Student: The target is a STAS/SEC14 domain-containing protein from Polyangium.

Target sequence: MKPREPIQFGKHTLSFEEPGIAVTVYRGPITLEDMRVLVDLPDMEEHEGQFQLALFHMQGFGGLEAAARKLGAERPRPAAVYYSAYVGANFKIRVVVSLFMRAANLLQGPKNVAGFFDDHESAKAWLIEQRRRHLEGAGDVGNKK

Starting minibinder sequence: MEELSEEELEELKEIEEEVEKALKELLELYKKEPGKGPRRYLIHLLIKIGEFLNRVIKSDKEKQ

Backbone model:
């Protein structure tokens, strides 16, 4: 088990919680420079490339600047399944993020699994459960749901 | 849980129409350039959804 230092990028914070969860707190819009940091982040090694766990605090989320939208949409993605929990997204943001994930899954295959939550603890519990389910089904990559 | 406002229902309809339009356009592009058409169009769709997300966020800020 290796402690990791939090990362500040722009006004946003990336931190890490057990078991291998990347936690992002958004504060304002994501600029191009912010997106460069996000797309260059290495996957967390403790999952050995099988999946990733991400938790996003959305209350301060300010959207994406135009160049950031382009870079994010065009970025290459690893093969890993991405489980993403969104905390504090209001109804409209939840709908639009869900449509984004649906479109991303058409482009990349069904590799993005999203959940929406009111608080950090419920989001984290969901991610831990997704991790558990994934590990029990290791080698059963064709099973959806 | 918030109930949908009339504005939110209209925005949801617009989003759903864009998704349906995108799916129809993907099918046409796929017929022309299998393997490439869907990718180009899907990237464009992701950019458009992100642009719409920004407008939703801006609209909420102006609603106080």
């Amino acid at each position: 088990m290796k402690p990791r230092e939090p990362i500040q990028f722009g006004k946003h914070t990336l931190s890490f919680e057990e078991p291998g969860i990347a936690v992002t707190v958004y504060r304002g819009p994501i600029t191009l420079e912010d997106m460069r940091v996000l797309v260059d982040l290495p996957d967390m090694e403790e999952h050995e490339g099988q999946f990733q766990l991400a938790l996003f605090h959305m209350q301060g989320f300010g959207g994406l600047e135009a160049a950031a939208r382009k870079l994010g949409a065009e970025r290459p993605r690893p093969a890993a399944v991405y489980y993403s929990a969104y905390v504090g997204a209001n109804f409209k943001i939840r709908v639009v993020v869900s449509l984004f994930m649906r479109a991303a899954n058409l482009l990349q295959g069904p590799k993005n699994v999203a959940g929406f939550f009111d608080d950090h603890e419920s989001a984290k519990a969901w991610l831990i459960e997704q991790r558990r389910r994934h590990l029990e089904g290791a080698g059963d990559v064709g099973n959806k749901k | 849980m918030e109930e949908l406002s009339e504005e939110e229902l209209e925005e949801l309809k617009e989003i759903e129409e864009e998704v349906e339009k995108a799916l129809k356009e993907l099918l046409e592009l796929y017929k022309k350039e299998p393997g490439k058409g869907p990718r180009r169009y899907l990237i464009h769709l992701l950019i458009k959804i992100g642009e719409f997300l920004n407008r939703v966020i801006k609209s909420d800020k102006e609603k106080q």

All structures and binding outcomes here are computed predictions, not measurements.

Would the binder be expected to bind better or worse after Leu4Ala and Glu11Asp?

Tutor: Neither; predicted binding is similar, so the starting design remains the parent. In a binder loop, alanine touches the target's Phe91 as Leu4 does. In the first helix, Asp11 preserves the salt bridge to the target's Lys92. Both positions seem to tolerate shorter side chains.

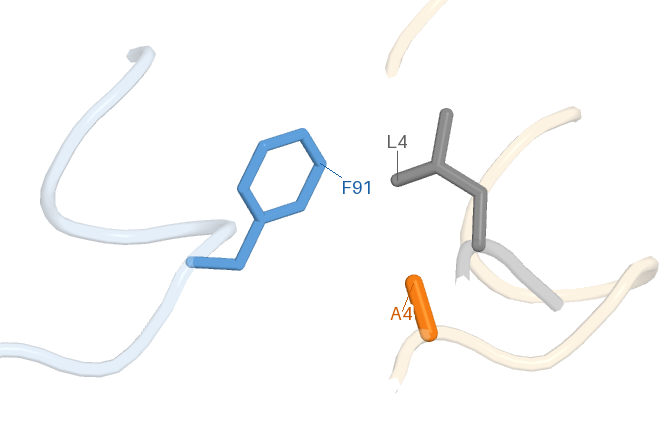
Leu4Ala beside the target's Phe91, with the old side chain gray, the new one orange and target residues blue. Throughout, dashed lines are the polar contacts of just the one model drawn; only those that persist from model to model count as bonds in the text.

Student: If we swap in Leu4Phe and Glu8Pro, does the modelled binder hold on any differently?

Tutor: Not really, and the parent stays. Phe4 makes no steady contact with the target, while Pro8 only grazes the target's Lys92, giving up the salt bridge of Glu8. Neither original contact appears essential.

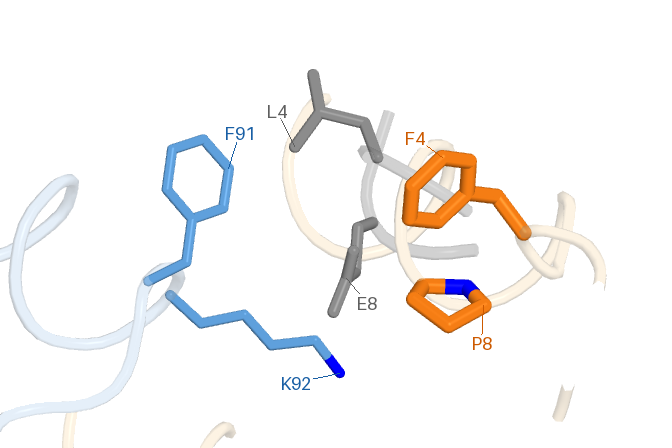
Leu4Phe and Glu8Pro with the target's Phe91 and Lys92.

Student: What do Glu8Arg and Leu45Ala do to predicted affinity?

Tutor: They lower it. The variant has no reliable pose, so its contacts are unknown. Arginine may repel the target's Lys92, which Glu8 attracts, and alanine may leave a gap where Leu45, in the binder's second helix, meets the target's Ala103. Either could be responsible.

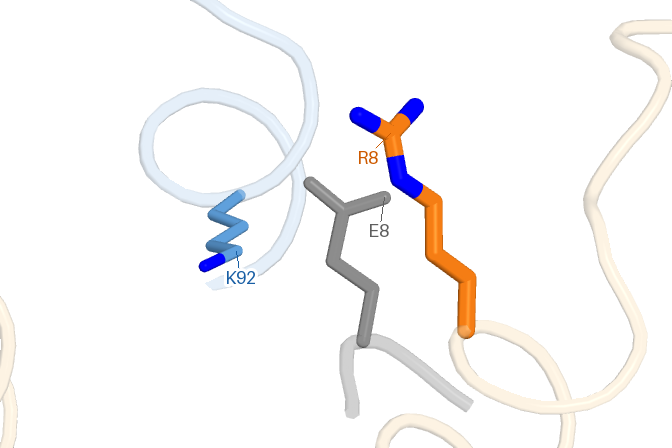
Glu8Arg near the target's Lys92, with the variant overlaid on the parent's pose.

Student: In the model, do Leu4Ile and Leu45Ile tighten or loosen the complex?

Tutor: Neither; it is about as tight, and we keep the parent. Ile4 still rests on the target's Phe91. Ile45 only brushes the target's Ala103 and Leu107, while the binder's Leu42 picks up the target's Gln108. Reshaping these side chains while keeping their hydrophobic bulk seems tolerable.

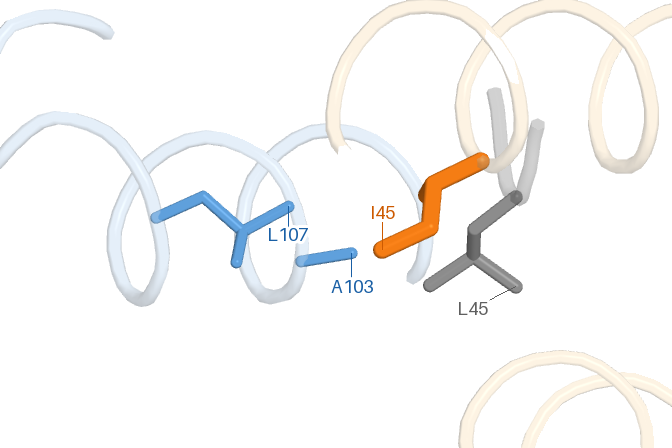
Leu45Ile with the target's Ala103 and Leu107.

Student: Is combining Leu45Ala with Leu53His harmful or helpful?

Tutor: Harmful, the prediction suggests, and again the pose is uncertain. In the parent, Leu53 nestles against the target's Phe61, Ile93 and Val96, a hydrophobic patch that could suit polar histidine poorly. Leu45Ala is common to both variants with uncertain poses, which makes it suspect, though it never appears alone.

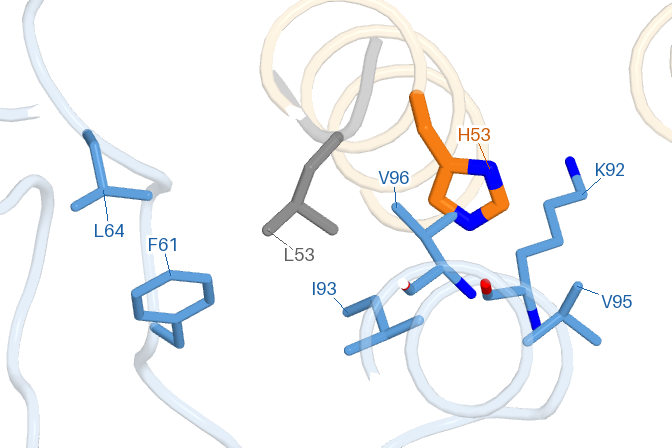
Leu53His overlaid on the parent's pose, near the target's Phe61, Ile93 and Val96.

Student: Do Leu42Phe and Ile47Tyr weaken or strengthen modelled binding?

Tutor: Neither; it is steady, so the parent stands. Position 42 trades the target's Leu106 and Leu107 for Ala104 and Gln108. Tyr47 retains the target's Lys70 and adds Arg69, but the binder's Glu8 and Ile57 lose some packing. The rings seem to rearrange contacts without a net benefit.

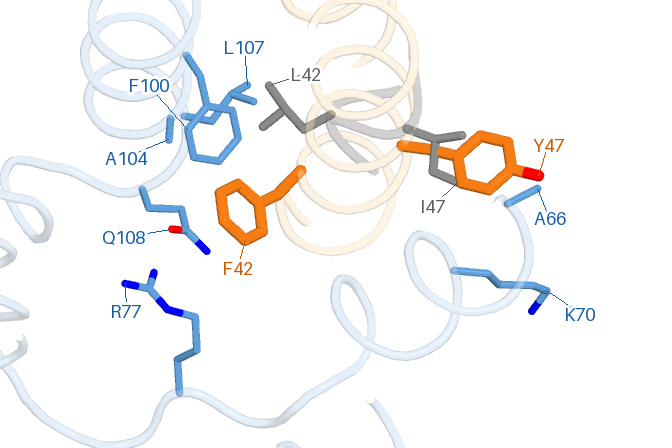
Leu42Phe and Ile47Tyr with target residues including Lys70, Ala104, Leu107 and Gln108.

Student: Would predicted binding be better or worse after Leu23Ile and Ile57Val?

Tutor: Far better, and this variant becomes the parent. In the first helix, Leu23 only skims the target's Arg102 and Leu106, whereas Ile23 settles against Leu99, Phe100 and Ala103. Val57 keeps the target's Phe61 and Gly62 but releases Ile93. The binder's Val19 and Leu27 also reach the target's Phe100 and Leu107, respectively, though some packing elsewhere is lost. A closer fit of the first helix to this hydrophobic face is a plausible cause, but the two substitutions share the credit.

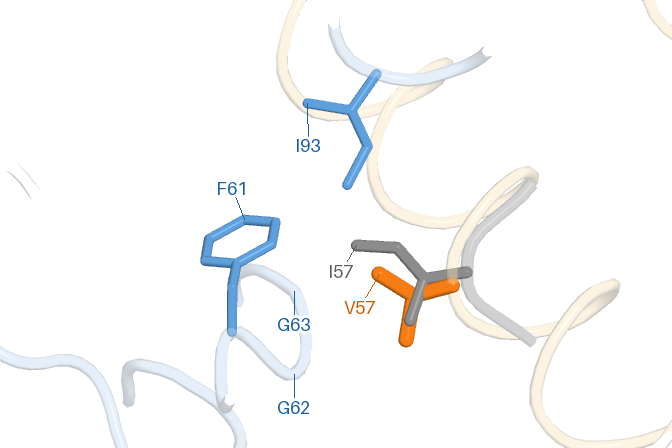
Ile57Val with the target's Phe61, Gly62, Gly63 and Ile93.

Student: With Pro38Leu and Ile47Glu, does the modelled binder hold on any differently?

Tutor: Yes, its hold weakens. Leu38 keeps the target's Leu107 and adds Gln108. Glu47 might seem a natural partner for the target's Arg69 and Lys70, yet it hardly reaches them, and the packing of Ile47 on Lys70 is gone. That loss could matter, as could removing a proline that may shape the start of the second helix.

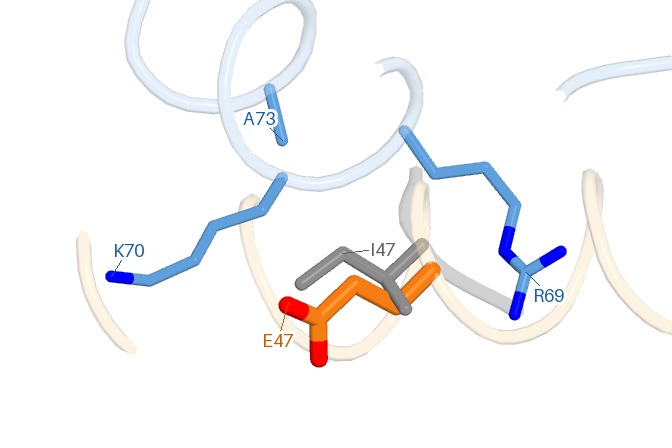
Ile47Glu with the target's Arg69, Lys70 and Ala73.

Student: What do Tyr41Ser and Phe52Leu do to computed affinity?

Tutor: They reduce it. Tyr41 lies against the target's Leu107, but serine finds no lasting contact. Phe52 spans the target's Val96 and Phe100, while leucine reaches only Val96. The binder's Val19 and Ile23 also lose the target's Phe100. Thinner hydrophobic coverage probably outweighs a regained salt bridge between the binder's Glu8 and the target's Lys92.

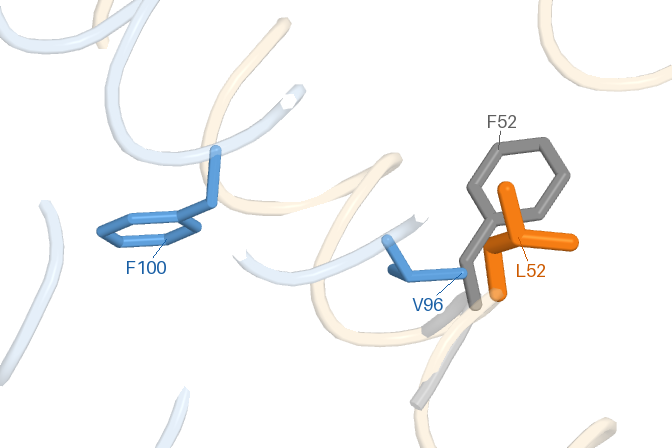
Phe52Leu with the target's Val96 and Phe100.

Student: Do Leu46Ala and Ser59Asp tighten or loosen the modelled complex?

Tutor: They tighten it, giving a new parent. Ala46 meets the target's Ala73 just as leucine does, and the binder's Leu42 recovers the target's Leu107. Ser59 grazes the target's Lys92, but Asp59 has no steady partner, so a salt bridge is not the explanation. Less bulk at 46 may let the helix seat better, though that substitution is not isolated.

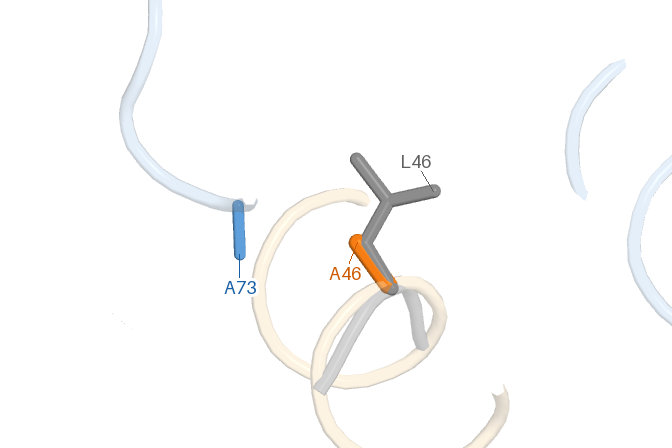
Leu46Ala beside the target's Ala73.

Student: Are Lys48Phe and Asn54Tyr predicted to be harmful or helpful?

Tutor: Harmful, apparently. Lys48 leans on the target's Phe100, a contact phenylalanine fails to keep. Tyr54 still touches the target's Gly63 but loses the hydrogen bond that Asn54 makes to the backbone of the target's Leu64. The binder's Val19 and Ile23 also slip off the target's Phe100. Larger rings seem a poor exchange for these specific contacts.

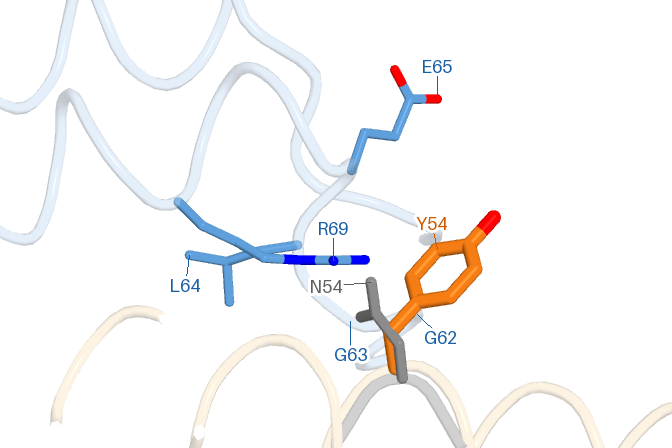
Asn54Tyr with the target's Gly62, Gly63, Leu64, Glu65 and Arg69.

Student: Do Val19Ala and Ile49Arg weaken or strengthen predicted binding?

Tutor: They strengthen it, and both are carried forward. Ala19 gives up the target's Leu99 and Arg49 gives up Val97, but both keep Phe100. The binder's Leu45 gains the target's Leu107. Alanine may relieve crowding, and arginine's long side chain can lie along an aromatic ring, but the contacts do not clearly explain the gain.

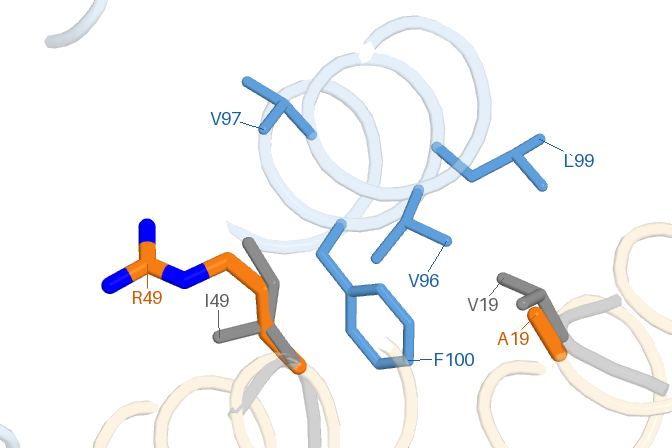
Val19Ala and Ile49Arg with the target's Val96, Val97, Leu99 and Phe100.

Student: Would the model have it binding better or worse after Ala19Ile and Tyr30Ile?

Tutor: Worse, apparently. Ile19 adds the target's Val96 and Leu99 to Phe100, and Ile30 touches the target's Leu107 as tyrosine does. However, the binder's Glu20 loses the target's Leu99, and its Pro38 and Leu45 both lose the target's Leu107. Bulk at 19 may prop the surfaces apart, which would fit the gain in the Val19Ala variant, although losing the ring at 30 could also contribute.

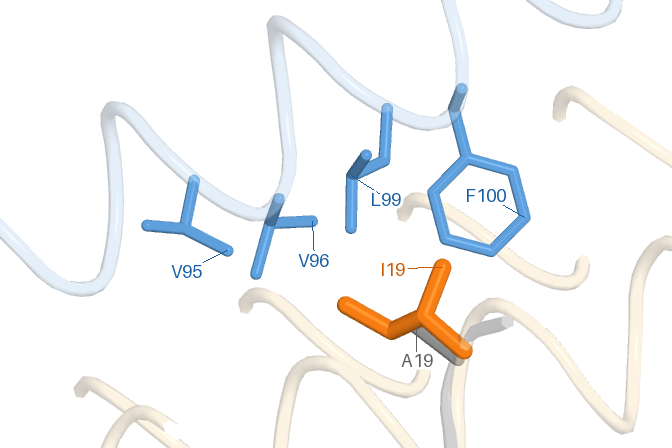
Ala19Ile with the target's Val95, Val96, Leu99 and Phe100.

Student: If we swap in Leu42Trp and Leu45Val, does the predicted hold change?

Tutor: Yes, it becomes far weaker. Trp42 keeps the target's Ala104 and Gln108 and reaches Arg77, while Val45 keeps the target's Phe100, Ala103 and Ala104. Both lose the target's Leu107, and although the binder's Tyr41 picks it up, contacts along the first helix also disappear. Phe42 and Ile45 were tolerated in earlier parents, so tryptophan may be too large, valine too short, or both.

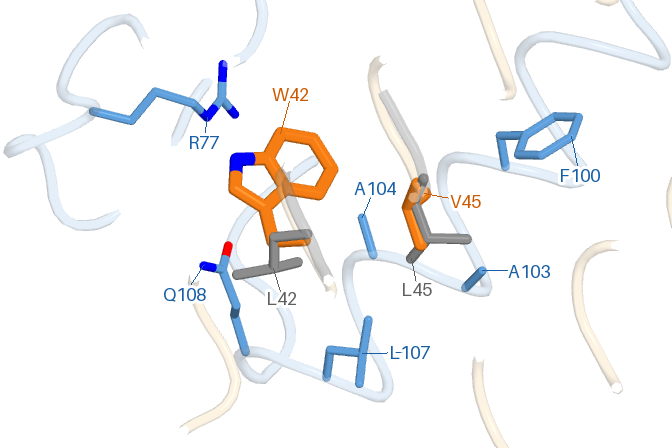
Leu42Trp and Leu45Val with the target's Arg77, Phe100, Ala103, Ala104, Leu107 and Gln108.

Student: What do Glu33His and Asp59Ser do to modelled affinity?

Tutor: They raise it, so this is the new parent. Position 33, in a binder loop, has no steady target contact with either residue, and position 59 only brushes the target's Lys92 either way. The binder's Val56 gains the target's Ile93, but the contacts leave the improvement largely unexplained. Position 59 has now changed in both directions in improved variants, so neither residue is clearly preferred there.

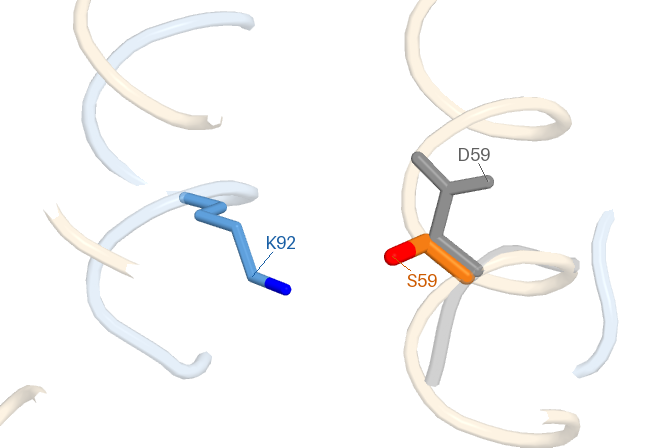
Asp59Ser near the target's Lys92.

Student: In the model, do Pro38Leu and Tyr41Ala tighten or loosen the complex?

Tutor: They loosen it. Leu38 meets the target's Leu107 as proline does, and position 41 only grazes that residue before and after, but the binder's Leu45 loses it. Both variants with Pro38Leu fare worse, as do both that remove Tyr41. These residues may help position the helix, although neither is changed alone.

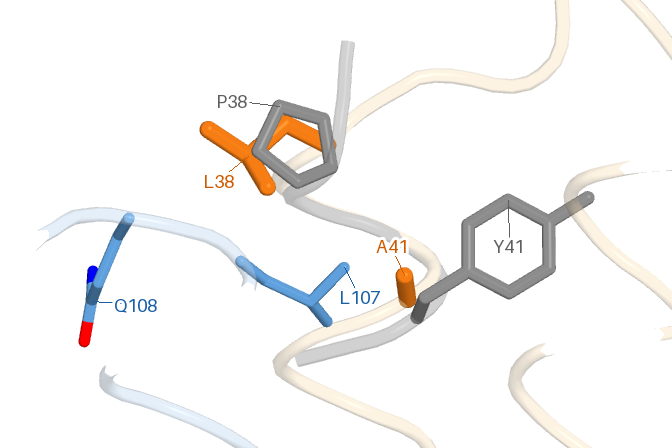
Pro38Leu and Tyr41Ala with the target's Leu107 and Gln108.

Student: Which design comes out best overall?

Tutor: The one carrying Val19Ala, Leu23Ile, Glu33His, Leu46Ala, Ile49Arg and Ile57Val, with Ser59 restored. It is predicted to bind far better than the starting design, with a confidently modelled interface.

Final sequence: MEELSEEELEELKEIEEEAEKAIKELLELYKKHPGKGPRRYLIHLAIKRGEFLNRVVKSDKEKQ

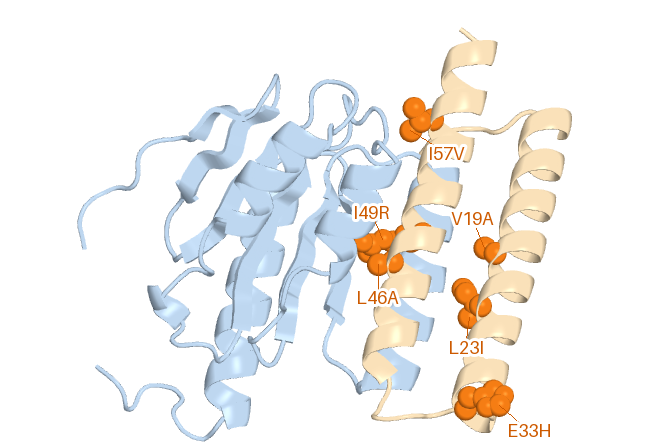
The final complex, with the target pale blue, the binder pale orange and side chains that differ from the start as orange spheres.

Student: So what does this target want from a binder?

Tutor: The predictions favor well-fitted coverage of the target's hydrophobic helical face, from Val96 through Phe100 to Leu107. On the binder, that means medium-sized hydrophobic side chains at Ile23, Leu42 and Leu45, an aromatic ring at Phe52, and the long side chains of Lys48 and Arg49 against the target's Phe100. Small alanines at 19 and 46 accompany gains.

The binder's Leu53 and Val57 supply nonpolar contact around the target's Phe61, and Ile47 packs against the target's Lys70. The favored design also keeps polar links: binder Asn54 to the target's Leu64 backbone, and acidic binder residues Glu11 and Asp60 to the target's Lys92. Binder position 4 seems permissive.

Since the substitutions come in pairs, the cautions are inferences. The predictions discourage shrinking binder positions 41, 45 or 52, putting isoleucine at 19 or tryptophan at 42, replacing Pro38, Lys48 or Asn54, and introducing Arg8, Glu47 or His53. They favor side chains that let their neighbors stay seated over larger ones that merely add contacts of their own.